Design review of a minibinder against molybdenum cofactor guanylyltransferase

The target is molybdenum cofactor guanylyltransferase from Pseudomonadota, and the sequence used may cover a single domain. Its site spans strands, loops and helices, offering small hydrophobic side chains, exposed backbone and a glutamate.

Target sequence: MSLIIGLVLAGGAGRRMGGVDKGLQPWRGEPLACHVLRALQPQVSQLLVSANRHGETYASFGHPVLADPSGLAFAGPLAGMLAGLQAIPDDAWLLTAPCDSPQPPADLAARLLAATQPPGCDEPLPLAFAQAQREHPTHALLHARLREPLANYLASGGRAVLRWMREQPHGVARFSNEAAFANFNHLADLTS

Starting binder, 64 residues: MTEEEKYKEFKKLLKKYMKEQGEKRKLTEEEYKYAFKIYENVVSFSSKESYIKQFFKWVLKLFR

Predicted starting complex, target first:
């Protein structure tokens, strides 16, 4: 069994919600981040949260909170992914999901792990990300060995998630339900 | 505090936590250094002992 540690990405500045912390916005009686944590919990060995704001509040949800690495605060989802990769063993996988997609698939980890093992390949690929109608690269599975290439990309000034992922050996896990990946980017989305 | 002083304090706190939990296994120096490396990226809460214990519980699972 591969060791998979989950990471909820909650480090954004919330610009589309007027600077509010999206992960803490209530939806159906609970913060968005709590919905994601609950959905990932049966799929992983342990959970972490990536957040640059309100760390004590996020920690109250029961899991350690990681800040972005030094010099990379608010540098986008790749900074949170690097913080997560730095917190897991060398043989482990990091399963990521964004806090603004509160209903990730129940088989997200299983489908992503399968996508790292295409037929005819002796070595697992170090990366897979989800696609439904569109690519959803913040729903991803990353092997710990990606720590150095990701650190190098960020150090060079790179910030583009899908671009960096396409430069790595990678698989794509295909899903039929685009609604499972819907982002809640505006306050009006929270009333549905 | 220097990095070395922070590590010594962290190590003392983790040893205390392990004794309180009845943990018989002793961590190696490399395991302590690894736990401290992760802890340095964890958001610090100066007033909440329960969050430090939450991290200790989490990190000790990595060594099982």

The binder meets the site through its second and third helices. All structures and binding outcomes here come from prediction, and none has been measured. Each round modifies the running best, initially the starting design, and is compared with it. Residues belong to the binder unless marked as the target's.

1. Val43→Met replaces a residue lying against target Val65 and Ala67, and Tyr51→Ser removes a ring from target Glu56, Ala59 and Ser60. As for this pair, the binder ends up with far worse predicted binding. Met43 additionally reaches target Asn52, Gly55 and Leu66, while Ser51 holds no steady contact. The longer methionine may strain the fit, but its effect cannot be separated from the serine's.

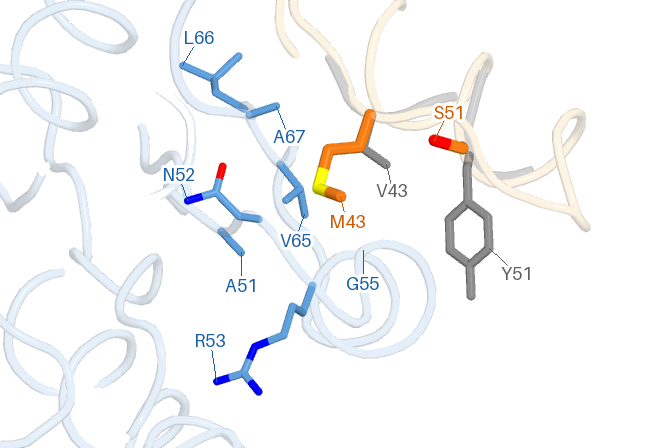
Val43→Met and Tyr51→Ser with target Asn52, Gly55 and Val65 to Ala67, showing old side chains in gray, new ones in orange and target residues in blue. Only one of the repeated predictions is pictured each time, with dashes for its possible hydrogen bonds; the discussion ignores those that don't recur across predictions.

2. Tyr34→Phe, Ile38→Met and Gln54→His alter residues that respectively hydrogen-bond to the backbone of target Ile88, touch target Ala87 and bond to the backbone of target Ala59. Modeling suggests that the binder roughly retains its affinity, and the running best stands. Met38 extends to target Pro64 and Leu66, and His54 bonds to the backbone of target Gly62, but Val43 leaves target Val65. Gains and losses may cancel.

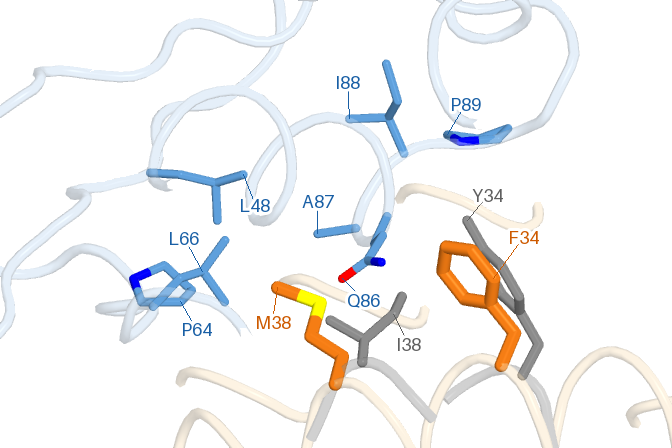
Tyr34→Phe and Ile38→Met near target Pro64, Leu66, Ala87 and Ile88.

3. Gln54→Arg and Leu62→Lys change residues resting on target Gly62 and His63, and on target Pro89, respectively. Consider this pair, which greatly worsens predicted binding. No reliable bound arrangement emerges. Two new positive charges may be costly to bury against a surface with little to offset them.

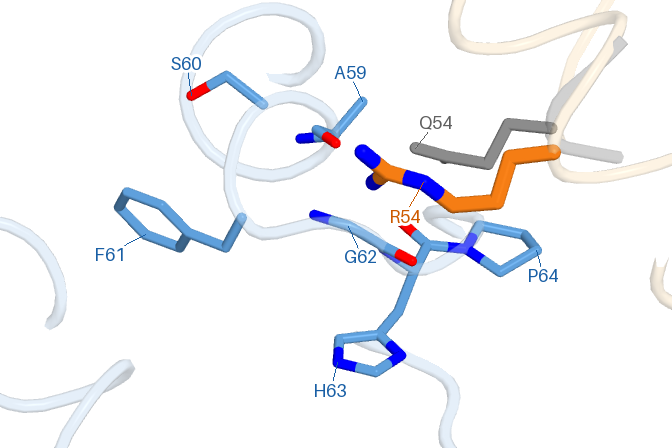
Gln54→Arg, overlaid on the earlier pose, beside target Ala59, Gly62, His63 and Pro64.

4. Tyr34→Phe, Tyr51→Phe and Gln54→Arg change contacts with target Ile88 and the target stretch from Glu56 to His63. As for these replacements, the binder ends up binding far worse in the model. Phe34 lies on target Ile88 and Pro89, but Phe51 and Arg54 have no stable partners. Arg54 recurs from round 3, which makes it a suspect, though it is never tested alone.

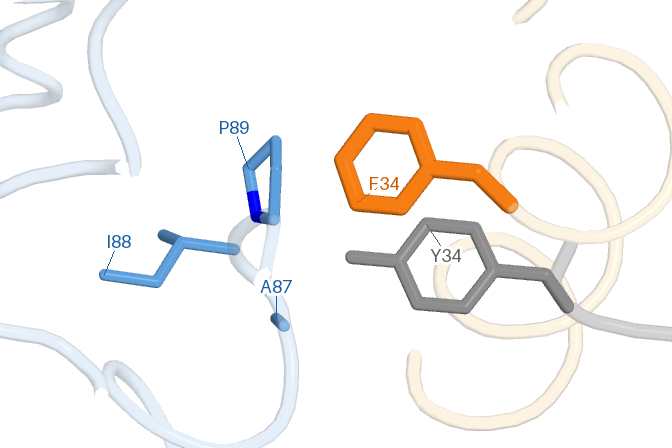
Tyr34→Phe beside target Ala87, Ile88 and Pro89.

5. Ile38→Ala shortens a residue touching target Ala87, Asn41→Leu changes one whose backbone pairs with target Ala67, and Phe63→Leu changes one with no steady contact. Modeling suggests that affinity stays about level, and none is kept. Ala38 only grazes target Ala87, but Leu41 now covers target Gln86 and Ala87, perhaps compensating.

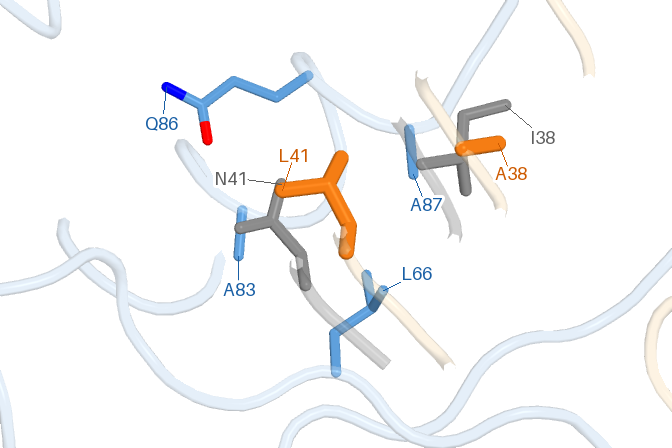
Asn41→Leu and Ile38→Ala near target Leu66, Gln86 and Ala87.

6. Ser44→Gly removes a side chain with no steady partner. Gln54→Ile replaces one that bonds to the backbone of target Ala59 and rests on target Gly62 and His63. Consider this combination, which improves predicted binding and becomes the running best. Ile54 stays on target Gly62 and His63, Gly44 brushes the target helix, and Ser47 gains a hydrogen bond to target Glu56. Isoleucine may be easier to bury here, and glycine may let the chain settle.

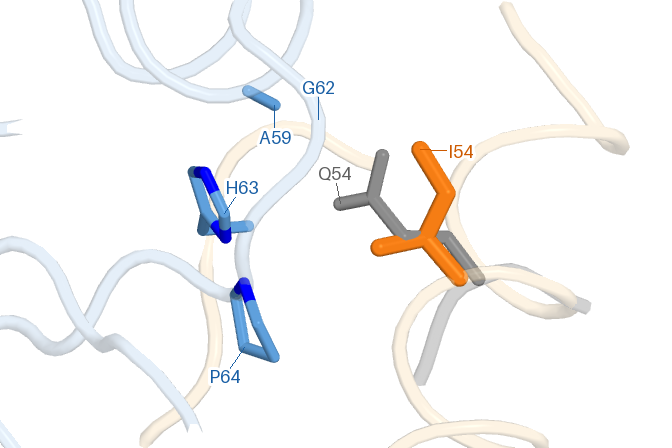
Gln54→Ile beside target Ala59, Gly62, His63 and Pro64.

7. The replacements are Tyr34→Phe, Phe45→Val and Lys61→Asn. In the running best, Tyr34 bonds to the backbone of target Ala87 and Ile88, Phe45 has no steady contact, and Lys61 engages target Ser45 and Gln46. As for this set, the binder ends up with better predicted binding, and all three are carried forward. Val45 nestles against target Gly55, Val65 and Ala67, Phe34 against target Ile88, and Asn61 against target Gln46. The compact valine plausibly fits where a ring cannot, although the gain belongs to the set.

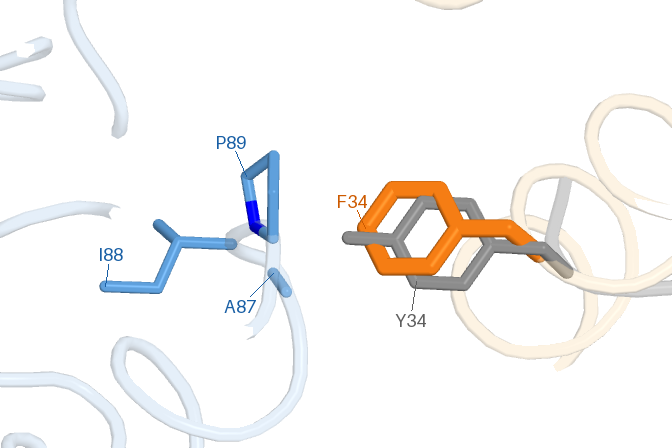
Tyr34→Phe with target Ala87, Ile88 and Pro89.

8. Ile38→Val trims a neighbor of target Ala87, while Ser46→Ile and Tyr51→Ile replace residues hydrogen-bonded to target Glu56. Modeling suggests that the binder retains about the same affinity, so the running best is unchanged. Ile46 loses touch with the target, but Val38 and Ile51 preserve their predecessors' packing. The lost bonds may be worth little because water can replace them.

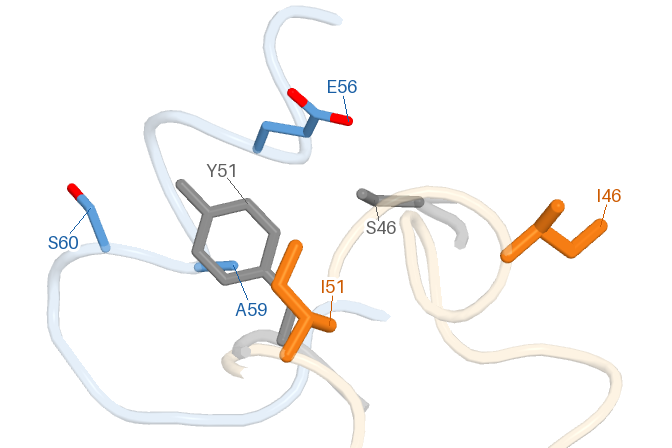
Tyr51→Ile and Ser46→Ile near target Glu56, Ala59 and Ser60.

9. Ser46→His changes a partner of target Glu56, and Ile54→Tyr enlarges the residue on target Gly62 to Pro64. Trp58→Leu removes a ring seated among target Gln46, Leu48 and Pro64. Consider this trio, which makes computed binding far worse. The binder shifts, with Tyr54 taking roughly the tryptophan's place, Leu58 moving to target Pro89 and His46 to target Gly55 and Val65. The vacated site may draw in the new ring and pull the helix out of register.

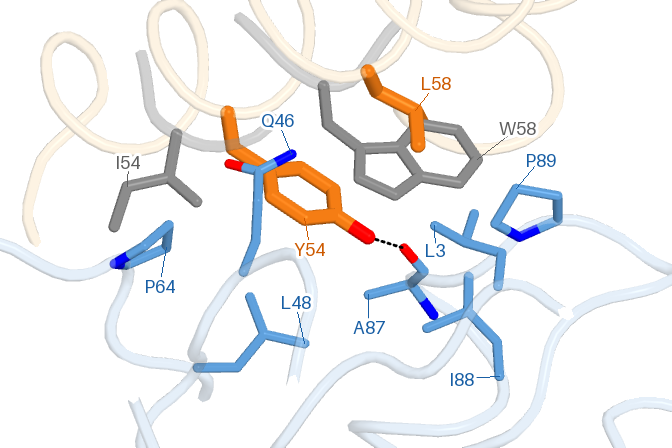
Ile54→Tyr and Trp58→Leu near target Gln46, Leu48, Pro64 and Pro89, with the old binder overlaid on the new pose.

10. Asn41→Leu replaces a residue that touches target Leu66 and bonds to the backbone of target Ala67, and Phe55→Ala removes a ring from target Pro64. As for these two, the binder ends up with worse predicted binding. Leu41 touches target Leu66 and Ala87 without the hydrogen bond, and Ala55 scarcely reaches target Pro64. Since Leu41 is tolerated in round 5, albeit in another background, the missing ring seems the likelier cause.

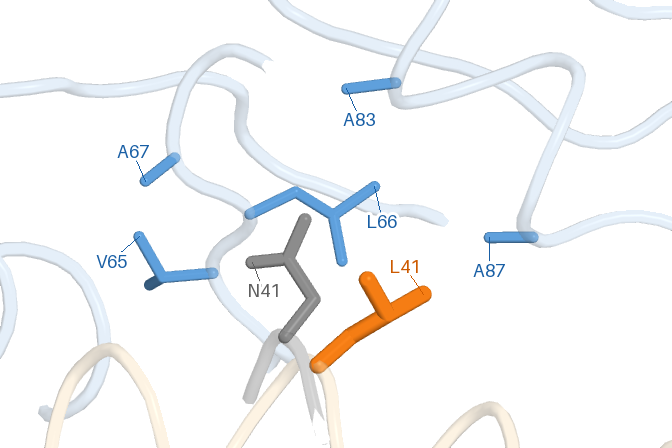
Asn41→Leu beside target Leu66, Ala67 and Ala87.

11. Asn41→Trp and Trp58→Gln change residues bonded to the backbone of target Ala67 and Leu47, respectively, and Leu62→Met changes one against target Ile5 and Pro89. Modeling suggests that the binder loses much of its affinity. Its placement is too uncertain to read contacts from. Losing the large ring at position 58 is a plausible cause, though bulk at position 41 could also interfere.

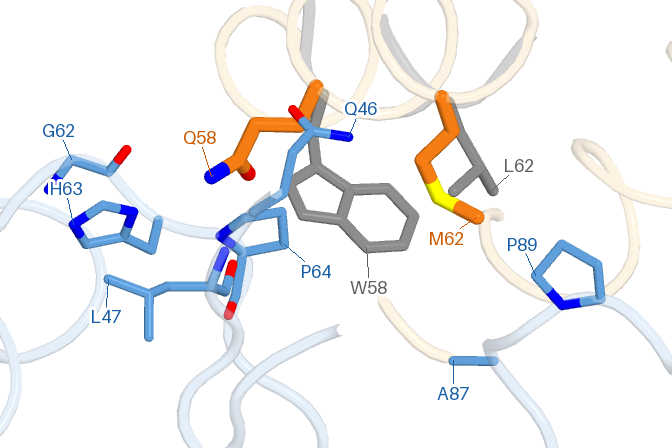
Trp58→Gln and Leu62→Met, overlaid on the earlier pose, near target Gln46, Leu47, Pro64 and Pro89.

12. Arg25→Gln and Glu30→Lys alter residues without steady target contacts, and Tyr51→Ala removes a ring from target Glu56 and Ala59. Consider these replacements, which improve predicted binding and together form the new running best. Gln25 and Lys30 still have no steady partners, and Ala51 just brushes target Ala59. The contacts do not explain the gain, but they suggest that the tyrosine is dispensable here.

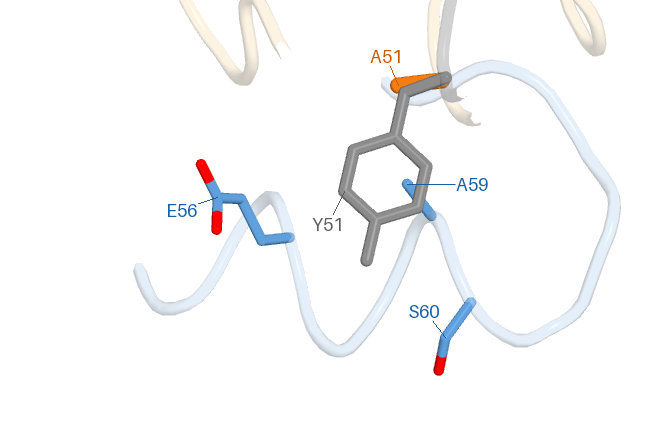
Tyr51→Ala beside target Glu56, Ala59 and Ser60.

13. Val45→Phe enlarges the residue against target Gly55 and Val65 to Ala67, and Phe55→Leu shrinks the one on target Pro64. As for this pair, the binder ends up binding far worse in the model. Phe45 reaches only target Ala59, Leu55 disengages, and Asn41 loses its hold on target Leu66 and Ala67. This fits a preference for a compact residue at position 45 and a ring at 55, without isolating either.

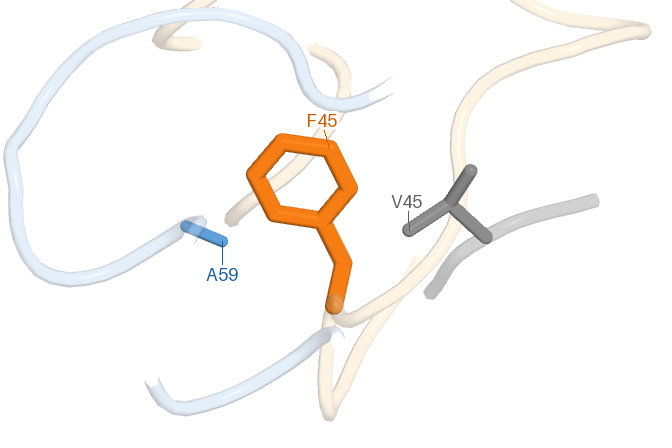
Val45→Phe near target Ala59, with the old binder overlaid on the new pose.

14. Phe34→Trp enlarges the ring on target Ala87 and Ile88, and Lys48→Tyr replaces the salt-bridge partner of target Glu56. Trp58→Phe changes the ring bonded to the backbone of target Leu47. Modeling suggests that the binder loses affinity. Trp34 keeps the same neighbors, Tyr48 hydrogen-bonds to target Glu56, and Phe58 occupies the tryptophan's site without bonding to target Leu47. Losing the indole NH or the charge pair may be responsible, and Val45 also gives up some packing.

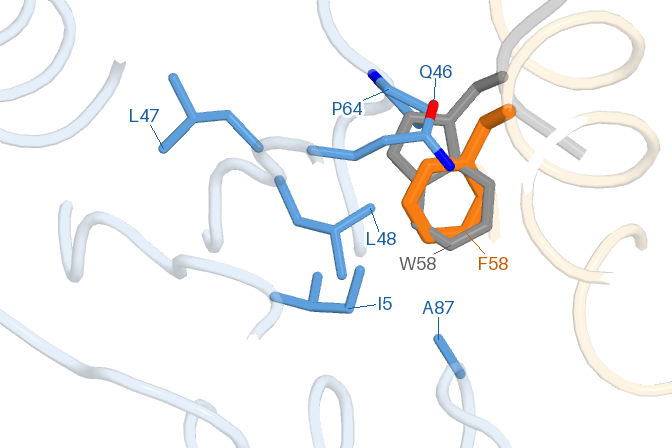
Trp58→Phe among target Ile5, Gln46, Leu47, Leu48 and Pro64.

15. Val42→Tyr enlarges a residue skimming target Pro64 to Leu66, while Lys48→His and Trp58→Phe change the partners of target Glu56 and Leu47. Consider this set, which worsens predicted binding by a wide margin. Tyr42 lies on target Pro64 and Val65, His48 makes no lasting contact, and Phe58 again lacks the bond to target Leu47. The added packing apparently cannot repay the polar losses, and may itself disturb the fit.

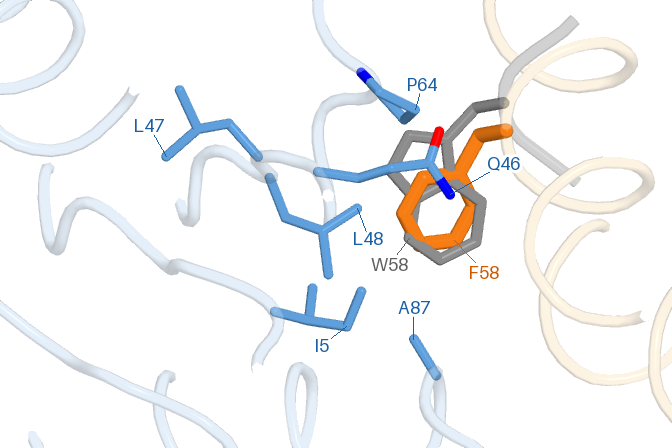
Trp58→Phe with target Gln46, Leu47, Leu48, Pro64 and Ala87.

16. Trp58→Phe changes the ring among target Gln46, Leu48 and Pro64, and Leu62→Gly removes the side chain on target Pro89. As for this combination, the binder ends up with far worse computed binding. The model finds no dependable placement. Both replacements remove hydrophobic surface, and glycine may also fray the end of the third helix.

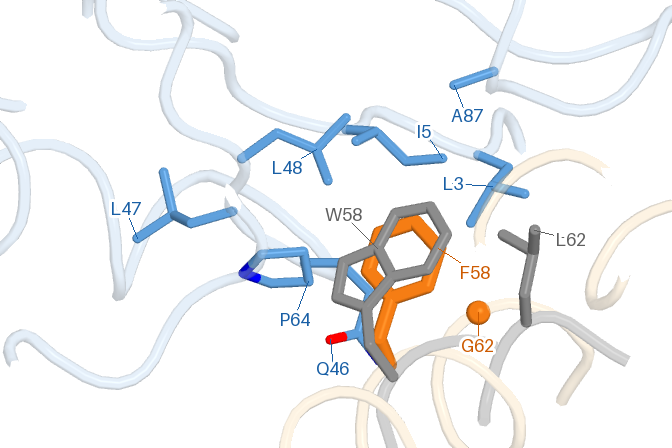
Trp58→Phe and Leu62→Gly near target Leu3, Ile5, Gln46, Leu48 and Pro64.

The overall best is the design from round 12, which is predicted to bind far better than the start. It carries Arg25→Gln, Glu30→Lys, Tyr34→Phe, Ser44→Gly, Phe45→Val, Tyr51→Ala, Gln54→Ile and Lys61→Asn, and its interface is modeled with confidence.

Final binder: MTEEEKYKEFKKLLKKYMKEQGEKQKLTEKEYKFAFKIYENVVGVSSKESAIKIFFKWVLNLFR

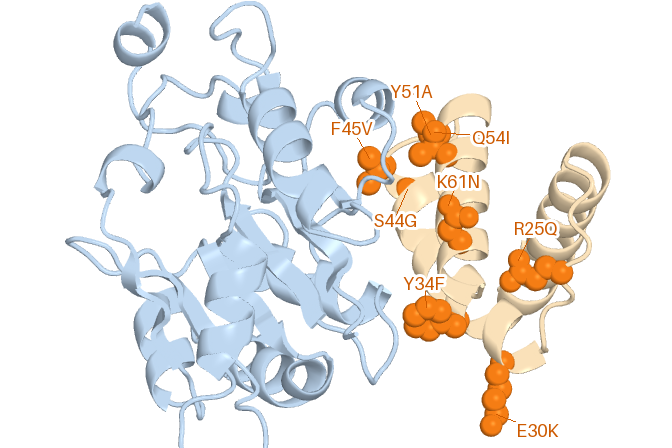
The final complex, with the target in pale blue, the binder in pale orange and side chains that differ from the start as orange spheres.

Because replacements always come in groups, preferences at single positions are inferences. On the third helix, the predictions favor tryptophan at position 58, which covers target Gln46, Leu48 and Pro64 and hydrogen-bonds to the backbone of target Leu47. Every variant lacking it has weaker predicted binding. Around it they favor a branched hydrophobic residue at 54 and an aromatic ring at 55, both on target Pro64, with Leu62 on target Pro89 and a polar Asn61 bonded to target Gln46.

On the second helix and the following loop, they favor a compact valine at 45 against target Gly55 and Val65 to Ala67, glycine at 44, and Lys48 paired with target Glu56. Hydrophobic residues at 34 and 38 cover target Ala87, and Asn41 bonds to the backbone of target Ala67. These three positions appear more forgiving, and position 51 can be as small as alanine. The predictions argue against positive charge at 54 or 62, a bulky ring at 45, and smaller side chains at 55, 58 or 62.